User: The target is a polysaccharide biosynthesis protein from Bacteroidota.

Target sequence: MKIGIVFSGGGHYLEAMNACRTLVGQGQHSFFYVTYRQKHPPGGGARVHYVAHPKHGWAARRLWLLLINFVQSLAVYAKEKPDLIISTGADVTLSIMLITKLFGKKVVFIESGANVTQPSLTGRLIYRFADLFIIQWQELKTHYPRAIYGGPLL

Starting minibinder sequence: SEEEMERKMKEFDELIKEGRAMIKYLREKRRRDGEGDGNGDPAINYLQLQLEFLAEDMKENEDNISDEDLDIYVENGKELLKKLKELQ

Structure prediction before any mutation:
Amino acid sequence: MKIGIVFSGGGHYLEAMNACRTLVGQGQHSFFYVTYRQKHPPGGGARVHYVAHPKHGWAARRLWLLLINFVQSLAVYAKEKPDLIISTGADVTLSIMLITKLFGKKVVFIESGANVTQPSLTGRLIYRFADLFIIQWQELKTHYPRAIYGGPLL
Amino acid sequence: SEEEMERKMKEFDELIKEGRAMIKYLREKRRRDGEGDGNGDPAINYLQLQLEFLAEDMKENEDNISDEDLDIYVENGKELLKKLKELQ
Repeated sequence: MKIGIVFSGGGHYLEAMNACRTLVGQGQHSFFYVTYRQKHPPGGGARVHYVAHPKHGWAARRLWLLLINFVQSLAVYAKEKPDLIISTGADVTLSIMLITKLFGKKVVFIESGANVTQPSLTGRLIYRFADLFIIQWQELKTHYPRAIYGGPLL
Repeated sequence: SEEEMERKMKEFDELIKEGRAMIKYLREKRRRDGEGDGNGDPAINYLQLQLEFLAEDMKENEDNISDEDLDIYVENGKELLKKLKELQ
């Protein structure tokens, strides 16, 4: 399979790498990454695609960045044609997940370990569409009854 | 209101500060108890990373944060601090 591992910066990146370590190490699939440009880019041998980061600021600028992100994510999807997207959030990854679902492919979402009892915005939006939704705290079951408890991923 | 948001932002900052202090305390306790240098405890290390991720995410969103989103950060900060205190 071709698998996209998609993430935001900082902790989302670390969660993505740790969650996918065994899958990548098995060598049975091809991988690519989708994220935004940041000071310490992802290492390793997989291709990296960069999309707009929907930075905070006033609402119209954020909406414009989300539109740019959507167009860039559509281009990435057309180029890579993935079978599966694995996301650790945040909103930088929303478009590629939605596009993947629109083309009938699979999405895995992993809620951040920083979300102990309260869901993230991205998690709330993708929960109904994700094929596998993973939480790191049992307390989130009240918000995500169909989620799978994956425990600490780091 | 703007005043209520400032109060909640201050509350969040104090939660992060207290969490960092608890991590330092827990690592020192592990060293005193002969459990290495304290930096190898996976439960402490996991919670530290989650605390710092929460702080970083708040900082990235602070200009555009709603009152409801701020409550989410404060509540998750409280729960992370609770988890740290359970490691005592």

Reply: All structures and changes in binding discussed here are computed predictions, not experimental observations.

User: What happens when the binder takes Y46T, D63K and I72Q together?

Reply: Predicted affinity is much lower, so the starting design stays. Originally, binder Tyr46 on helix 2 hydrogen-bonds to target Gln136 and rests against Trp137, Pro152 and Leu154. Binder Asp63, in a loop, grazes target His56, while binder Ile72 on helix 3 meets target Gln118. The candidate cannot be placed reliably on the target, and no single substitution can be blamed.

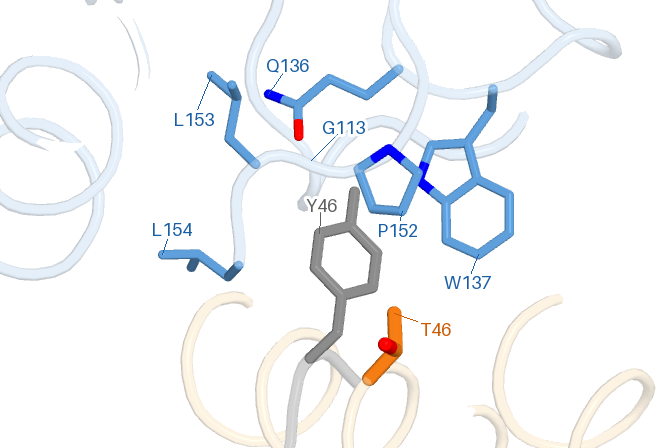
Y46T is shown with the old side chain in gray, the new one in orange, and target residues including Gln136, Trp137 and Pro152 in blue. Each close-up shows one of several predicted models, with close polar atoms joined by dashes; the text follows the consensus of the predictions, so the two can differ.

User: What about N61L on helix 2?

Reply: The modelled interface improves, and N61L is carried forward. Both Asn61 and Leu61 lie against His56 in a target loop. Leucine may offer the histidine ring a better nonpolar surface, though the contacts alone do not explain the gain.

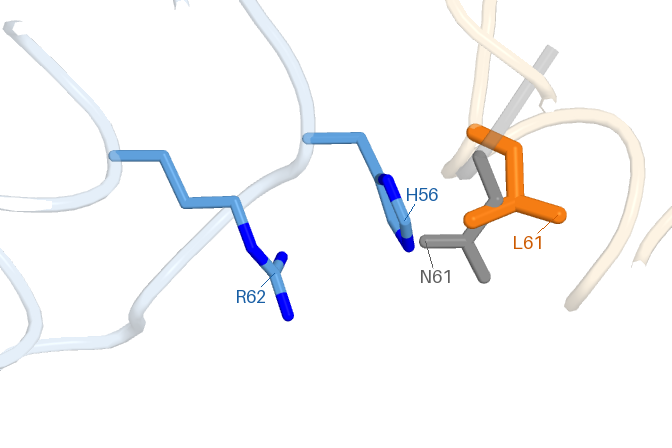
N61L is shown beside target His56 and Arg62.

User: How does F53N, on the same helix, fare?

Reply: Predicted affinity is higher, so F53N joins N61L in the best design so far. Binder Phe53 touches target Gly11, Leu14 and Leu154. Asn53 keeps Gly11 and hydrogen-bonds to the target's Glu15, Ser112 and His12 backbone. Nearby, binder Tyr46 gains target Leu153, binder Leu49 trades target Leu154 for Leu14, and binder Gln50 bonds to the backbone of target Gly113. A smaller side chain may let the helix settle more snugly.

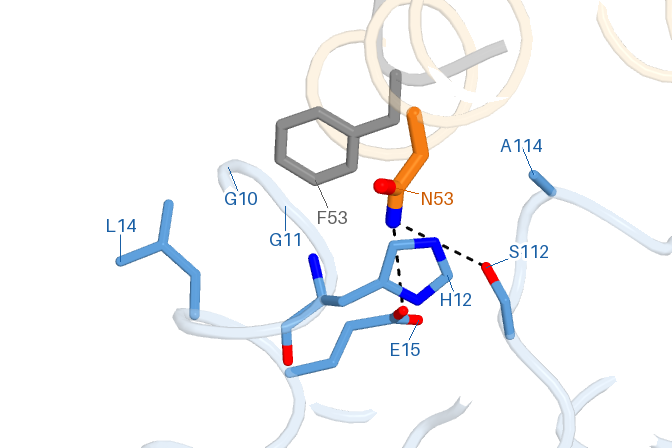
F53N appears among target Gly11, His12, Leu14, Glu15 and Ser112.

User: And Y46L by itself?

Reply: It is predicted to be severely damaging, and Tyr46 stays. Leucine still reaches target Pro152 and Leu154, but loses Trp137, Leu153 and the hydrogen bond to Gln136. Hydrophobicity alone seems insufficient here: tyrosine offers a broad ring to span these target loops and a hydroxyl to pair with the glutamine.

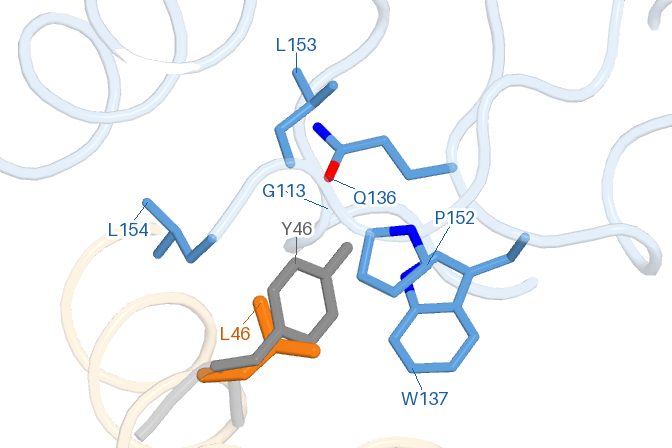
Y46L is drawn with target Gln136, Trp137 and Pro152 through Leu154.

User: What does L49P do?

Reply: The modelled interface deteriorates, so Leu49 is kept. On helix 2, this leucine covers target Gly11 and Leu14, whereas proline touches Leu154 instead. Binder Tyr46 also loses target Leu153, and binder Asn53 loses its bond to target Glu15. Proline lacks the backbone amide hydrogen that helices rely on, so distortion may add to the cost of removing leucine.

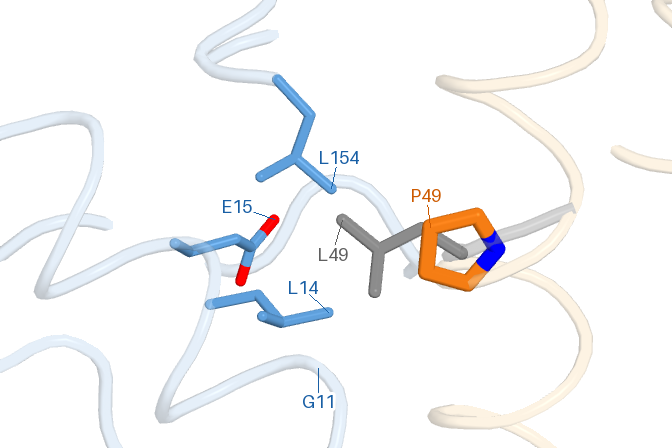
L49P is shown near target Gly11, Leu14, Glu15 and Leu154.

User: How about a candidate combining P42L, E60D and N76Q?

Reply: Its predicted affinity is far lower, and it is set aside. Before the change, binder Pro42 brushes target Leu154, and binder Glu60 hydrogen-bonds to target His53 near the like-charged target Asp91. On helix 3, binder Asn76 bonds to the target backbone at Val116, Thr117 and Gln118. A longer glutamine could upset that geometry, but no dependable bound arrangement emerges, and the substitutions' effects cannot be separated.

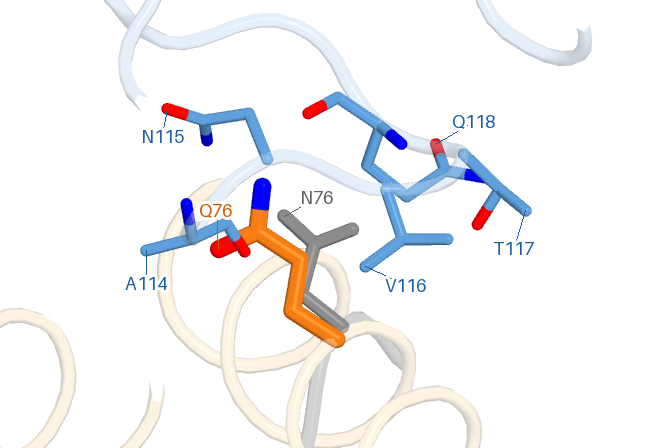
N76Q is shown by target Asn115 through Gln118, with the candidate laid onto the earlier design's pose.

User: What is the result of Y46K, Q50M and E56H?

Reply: The modelled interface deteriorates sharply, and none is kept. On helix 2, the candidate gives up the Tyr46 ring and the Gln50 amide, which in the best design so far hydrogen-bonds to target Glu15 and the backbone of Gly113 and Ala114. Binder Glu56 only skims target Gly9 through Gly11. The candidate's placement is too uncertain to reveal new contacts or apportion the loss.

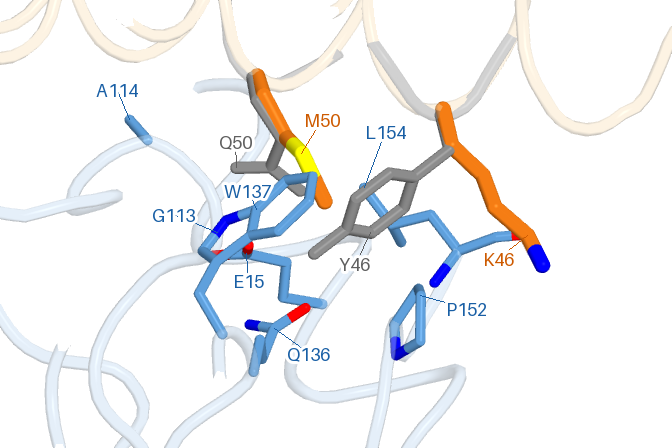
Q50M and Y46K appear with target Glu15, Gly113, Ala114, Gln136 and Trp137.

User: What follows from L54Y?

Reply: Predicted affinity is much lower, so Leu54 remains on helix 2. Either side chain touches target Ala114, but with tyrosine, binder Asn53 loses its hydrogen bond to target Glu15. The larger ring may crowd the target loop, although such modest contact changes do not explain so large a drop.

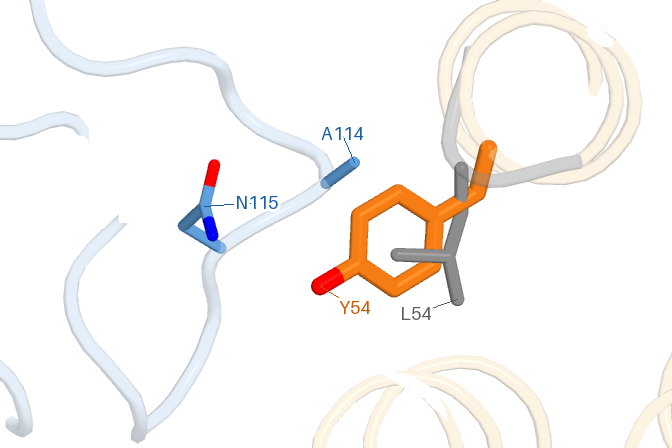
L54Y is shown next to target Ala114 and Asn115.

User: And N53F, L54V and D57F together?

Reply: This combination is predicted to be very damaging and is not adopted. The binder sits differently: Phe53 leaves the asparagine's polar partners for target Gly113, Trp137 and Pro152 through Leu154. Binder Asp57 hydrogen-bonds to target His12, whereas Phe57 lies against target Gly11, His12, Glu15, Ser112 and Ala114 without that bond. Binder Val54 still meets target Ala114. The added rings may force helix 2 to shift, but no substitution is isolated.

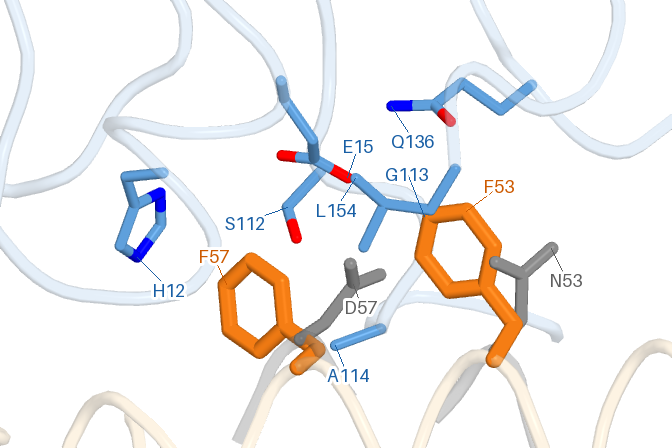
N53F and D57F are shown near target His12, Glu15, Gly113 and Leu154, with the old binder laid onto the new pose.

User: What does E56H do alone?

Reply: It is predicted to be tolerated, with no clear gain, so Glu56 stays. Glutamate skims target Gly9 through Gly11, and histidine makes similarly faint contact with target Gly9 and Tyr36. This suggests that the earlier loss with Y46K, Q50M and E56H owes more to the other substitutions.

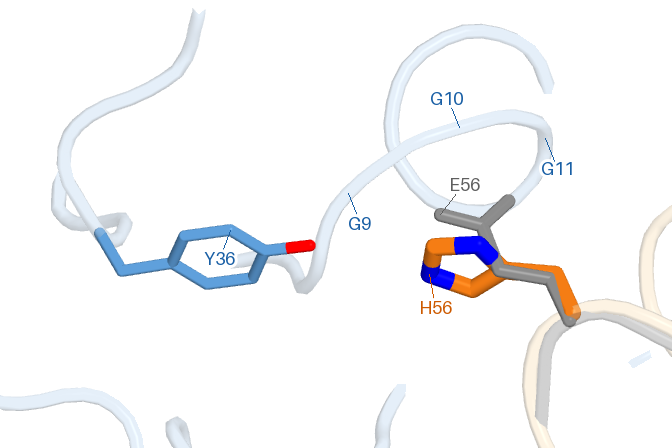
E56H is drawn beside target Gly9, Gly10, Gly11 and Tyr36.

User: How does N64Y, in the binder's loop, compare?

Reply: Predicted affinity is about the same, and Asn64 is retained. Asparagine sits at the fringe of target His56 through Ala59 and Arg62, while tyrosine rests more fully on His56 and Gly57. Extra contact at this edge apparently adds little.

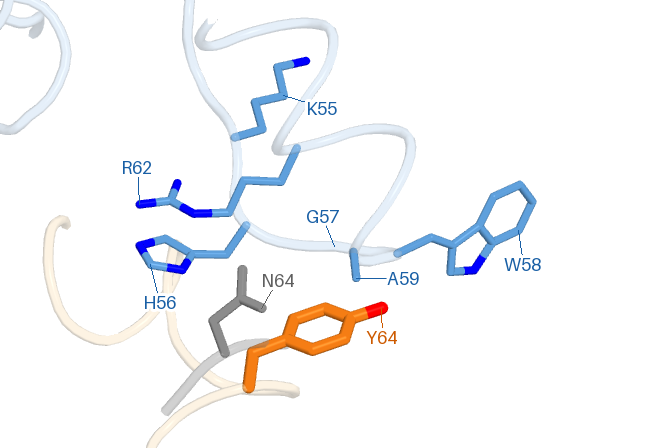
N64Y appears alongside target His56, Gly57, Trp58 and Arg62.

User: What about L49S?

Reply: Predicted affinity is lower, and Leu49 stays. Serine gives up target Gly11 and Leu14 and scarcely reaches Leu154. Binder Glu60 gains a hydrogen bond to target Tyr36, but binder Tyr46 loses target Leu153, and binder Gln50 and Asn53 lose their bonds to target Gly113 and Glu15, respectively. Taken with proline, this suggests that leucine's nonpolar bulk helps seat its neighbours.

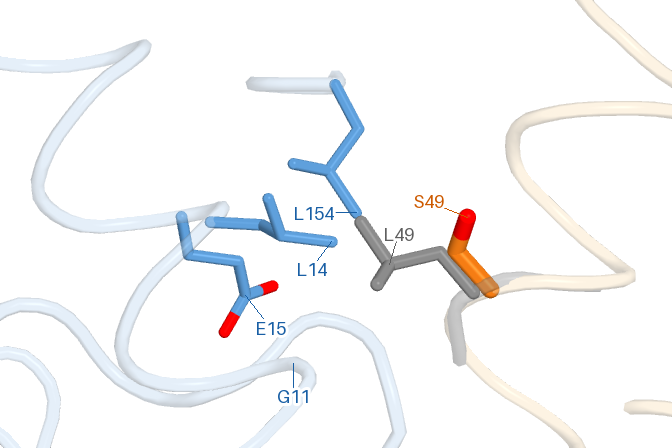
L49S is shown with target Gly11, Leu14, Glu15 and Leu154.

User: How does Q50F turn out?

Reply: The modelled interface deteriorates greatly, so Gln50 is kept. Phenylalanine touches target Glu15, Gly113, Gln136 and Trp137, but cannot reproduce glutamine's hydrogen bonds. Binder Tyr46 also loses its bond to target Gln136 and its contact with Trp137, suggesting that the new ring intrudes on its site. A new bond from binder Glu60 to target Tyr36 does not compensate.

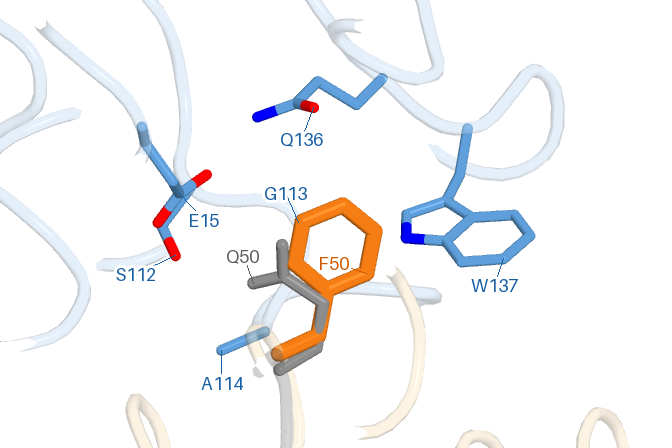
Q50F is drawn among target Glu15, Gly113, Gln136 and Trp137.

User: And E56D?

Reply: Predicted affinity is essentially unchanged, and the best design so far stands. Aspartate keeps the charge but is shorter, and it has no lasting contact with the target. As with histidine, little seems to depend on binder Glu56 brushing the target's glycines.

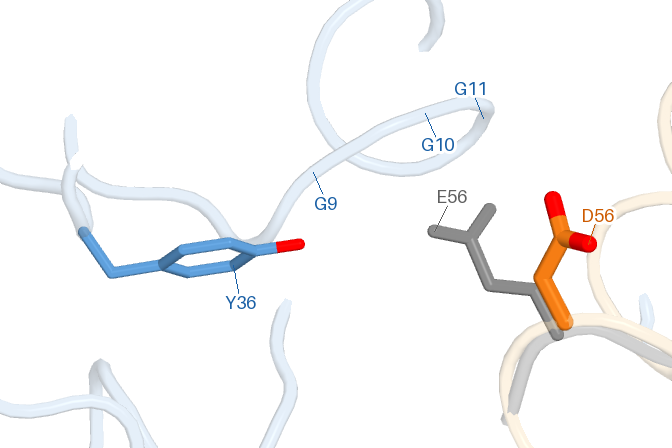
E56D appears near target Gly9, Gly10, Gly11 and Tyr36.

User: What happens with N53L?

Reply: It is predicted to be tolerated, about level with Asn53, which stays. Leucine replaces the asparagine's hydrogen bonds with close contact against target Gly11, His12, Glu15, Ser112 and Ala114, while binder Glu56 gains a bond to the target Gly11 backbone. The asparagine's bonds thus appear replaceable, and size may matter more than polarity here.

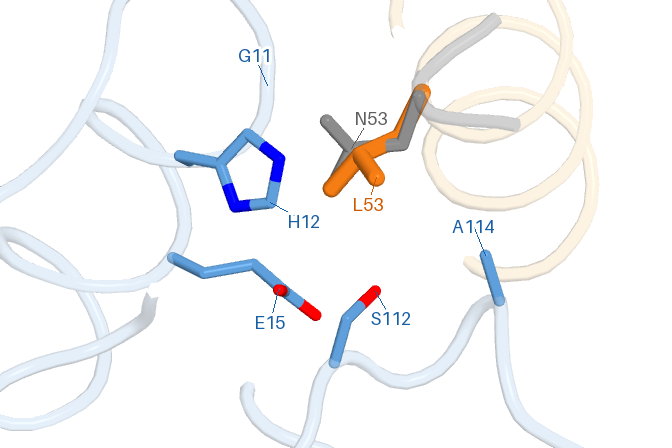
N53L is shown among target Gly11, His12, Glu15, Ser112 and Ala114.

User: What is the effect of Q50N?

Reply: The modelled interface holds about steady, and Gln50 is retained. The shorter asparagine loses the hydrogen bonds to target Glu15 and Ala114, but still lies against Gly113 and Ala114 and bonds to the Gly113 backbone. Unlike phenylalanine, either amide seems to fit this target loop without disturbing binder Tyr46.

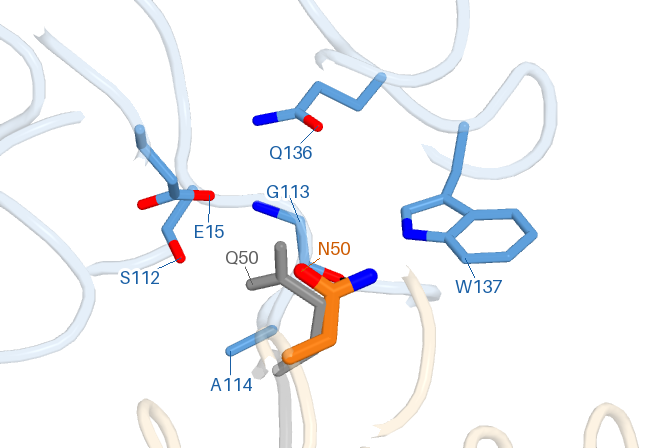
Q50N is drawn with target Glu15, Gly113 and Ala114.

User: How do N53I, D69Q and E79A fare together?

Reply: They are predicted to be advantageous, and all are carried forward. Binder Ile53 exchanges the asparagine's hydrogen bonds for a fit against target Gly11, His12, Glu15 and Ala114. On helix 3, binder Asp69 grazes target Arg124, whereas Gln69 has no persistent partner. Binder Ala79 keeps the glutamate's contact with target Val116 but loses Thr117. Isoleucine's shape or alanine's preference for helices could help, but the gain belongs to the combination.

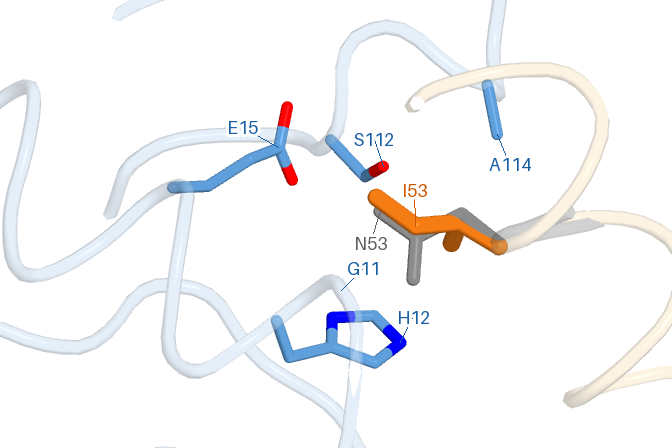
N53I appears with target Gly11, His12, Glu15, Ser112 and Ala114.

User: Which design is best overall?

Reply: The one carrying F53I, N61L, D69Q and E79A relative to the start. Its predicted affinity is much higher than the starting design's, and its interface is modelled with confidence.

Final sequence: SEEEMERKMKEFDELIKEGRAMIKYLREKRRRDGEGDGNGDPAINYLQLQLEILAEDMKELEDNISDEQLDIYVENGKALLKKLKELQ

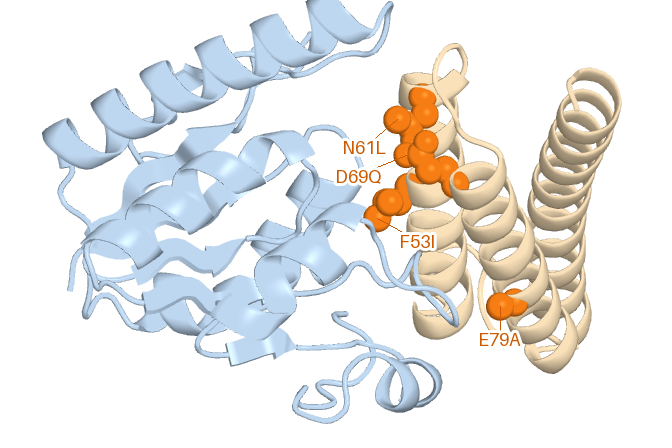
The whole final complex is shown with the target in pale blue, the binder in pale orange, and side chains that differ from the start as orange spheres.

User: What does this target want from a binder?

Reply: The predictions favor a closely fitted helix 2. Binder position 46 suits tyrosine, which bonds to target Gln136 while covering Trp137 and Pro152 through Leu154. Position 49 favors leucine against target Gly11 and Leu14, and position 50 an amide that reaches the target Gly113 backbone. Position 53 suits a medium-sized side chain: asparagine, leucine or, in the best combination, isoleucine. Leucine is preferred over tyrosine at binder position 54 and over asparagine at 61.

The modelled interface also rests on binder Asp57 and Glu60 bonding to target His12 and His53, respectively, binder Asn76 bonding to the target backbone from Val116 to Gln118, and binder Lys83 forming a salt bridge with target Glu139, though no candidate isolates their contributions. Binder positions 56 and 64 tolerate the substitutions tried.

The predictions argue against replacing binder Tyr46, placing proline or serine at 49, or putting bulky aromatic rings at 50, 53 or 54, where the helix runs close to the target's small glycine and alanine residues.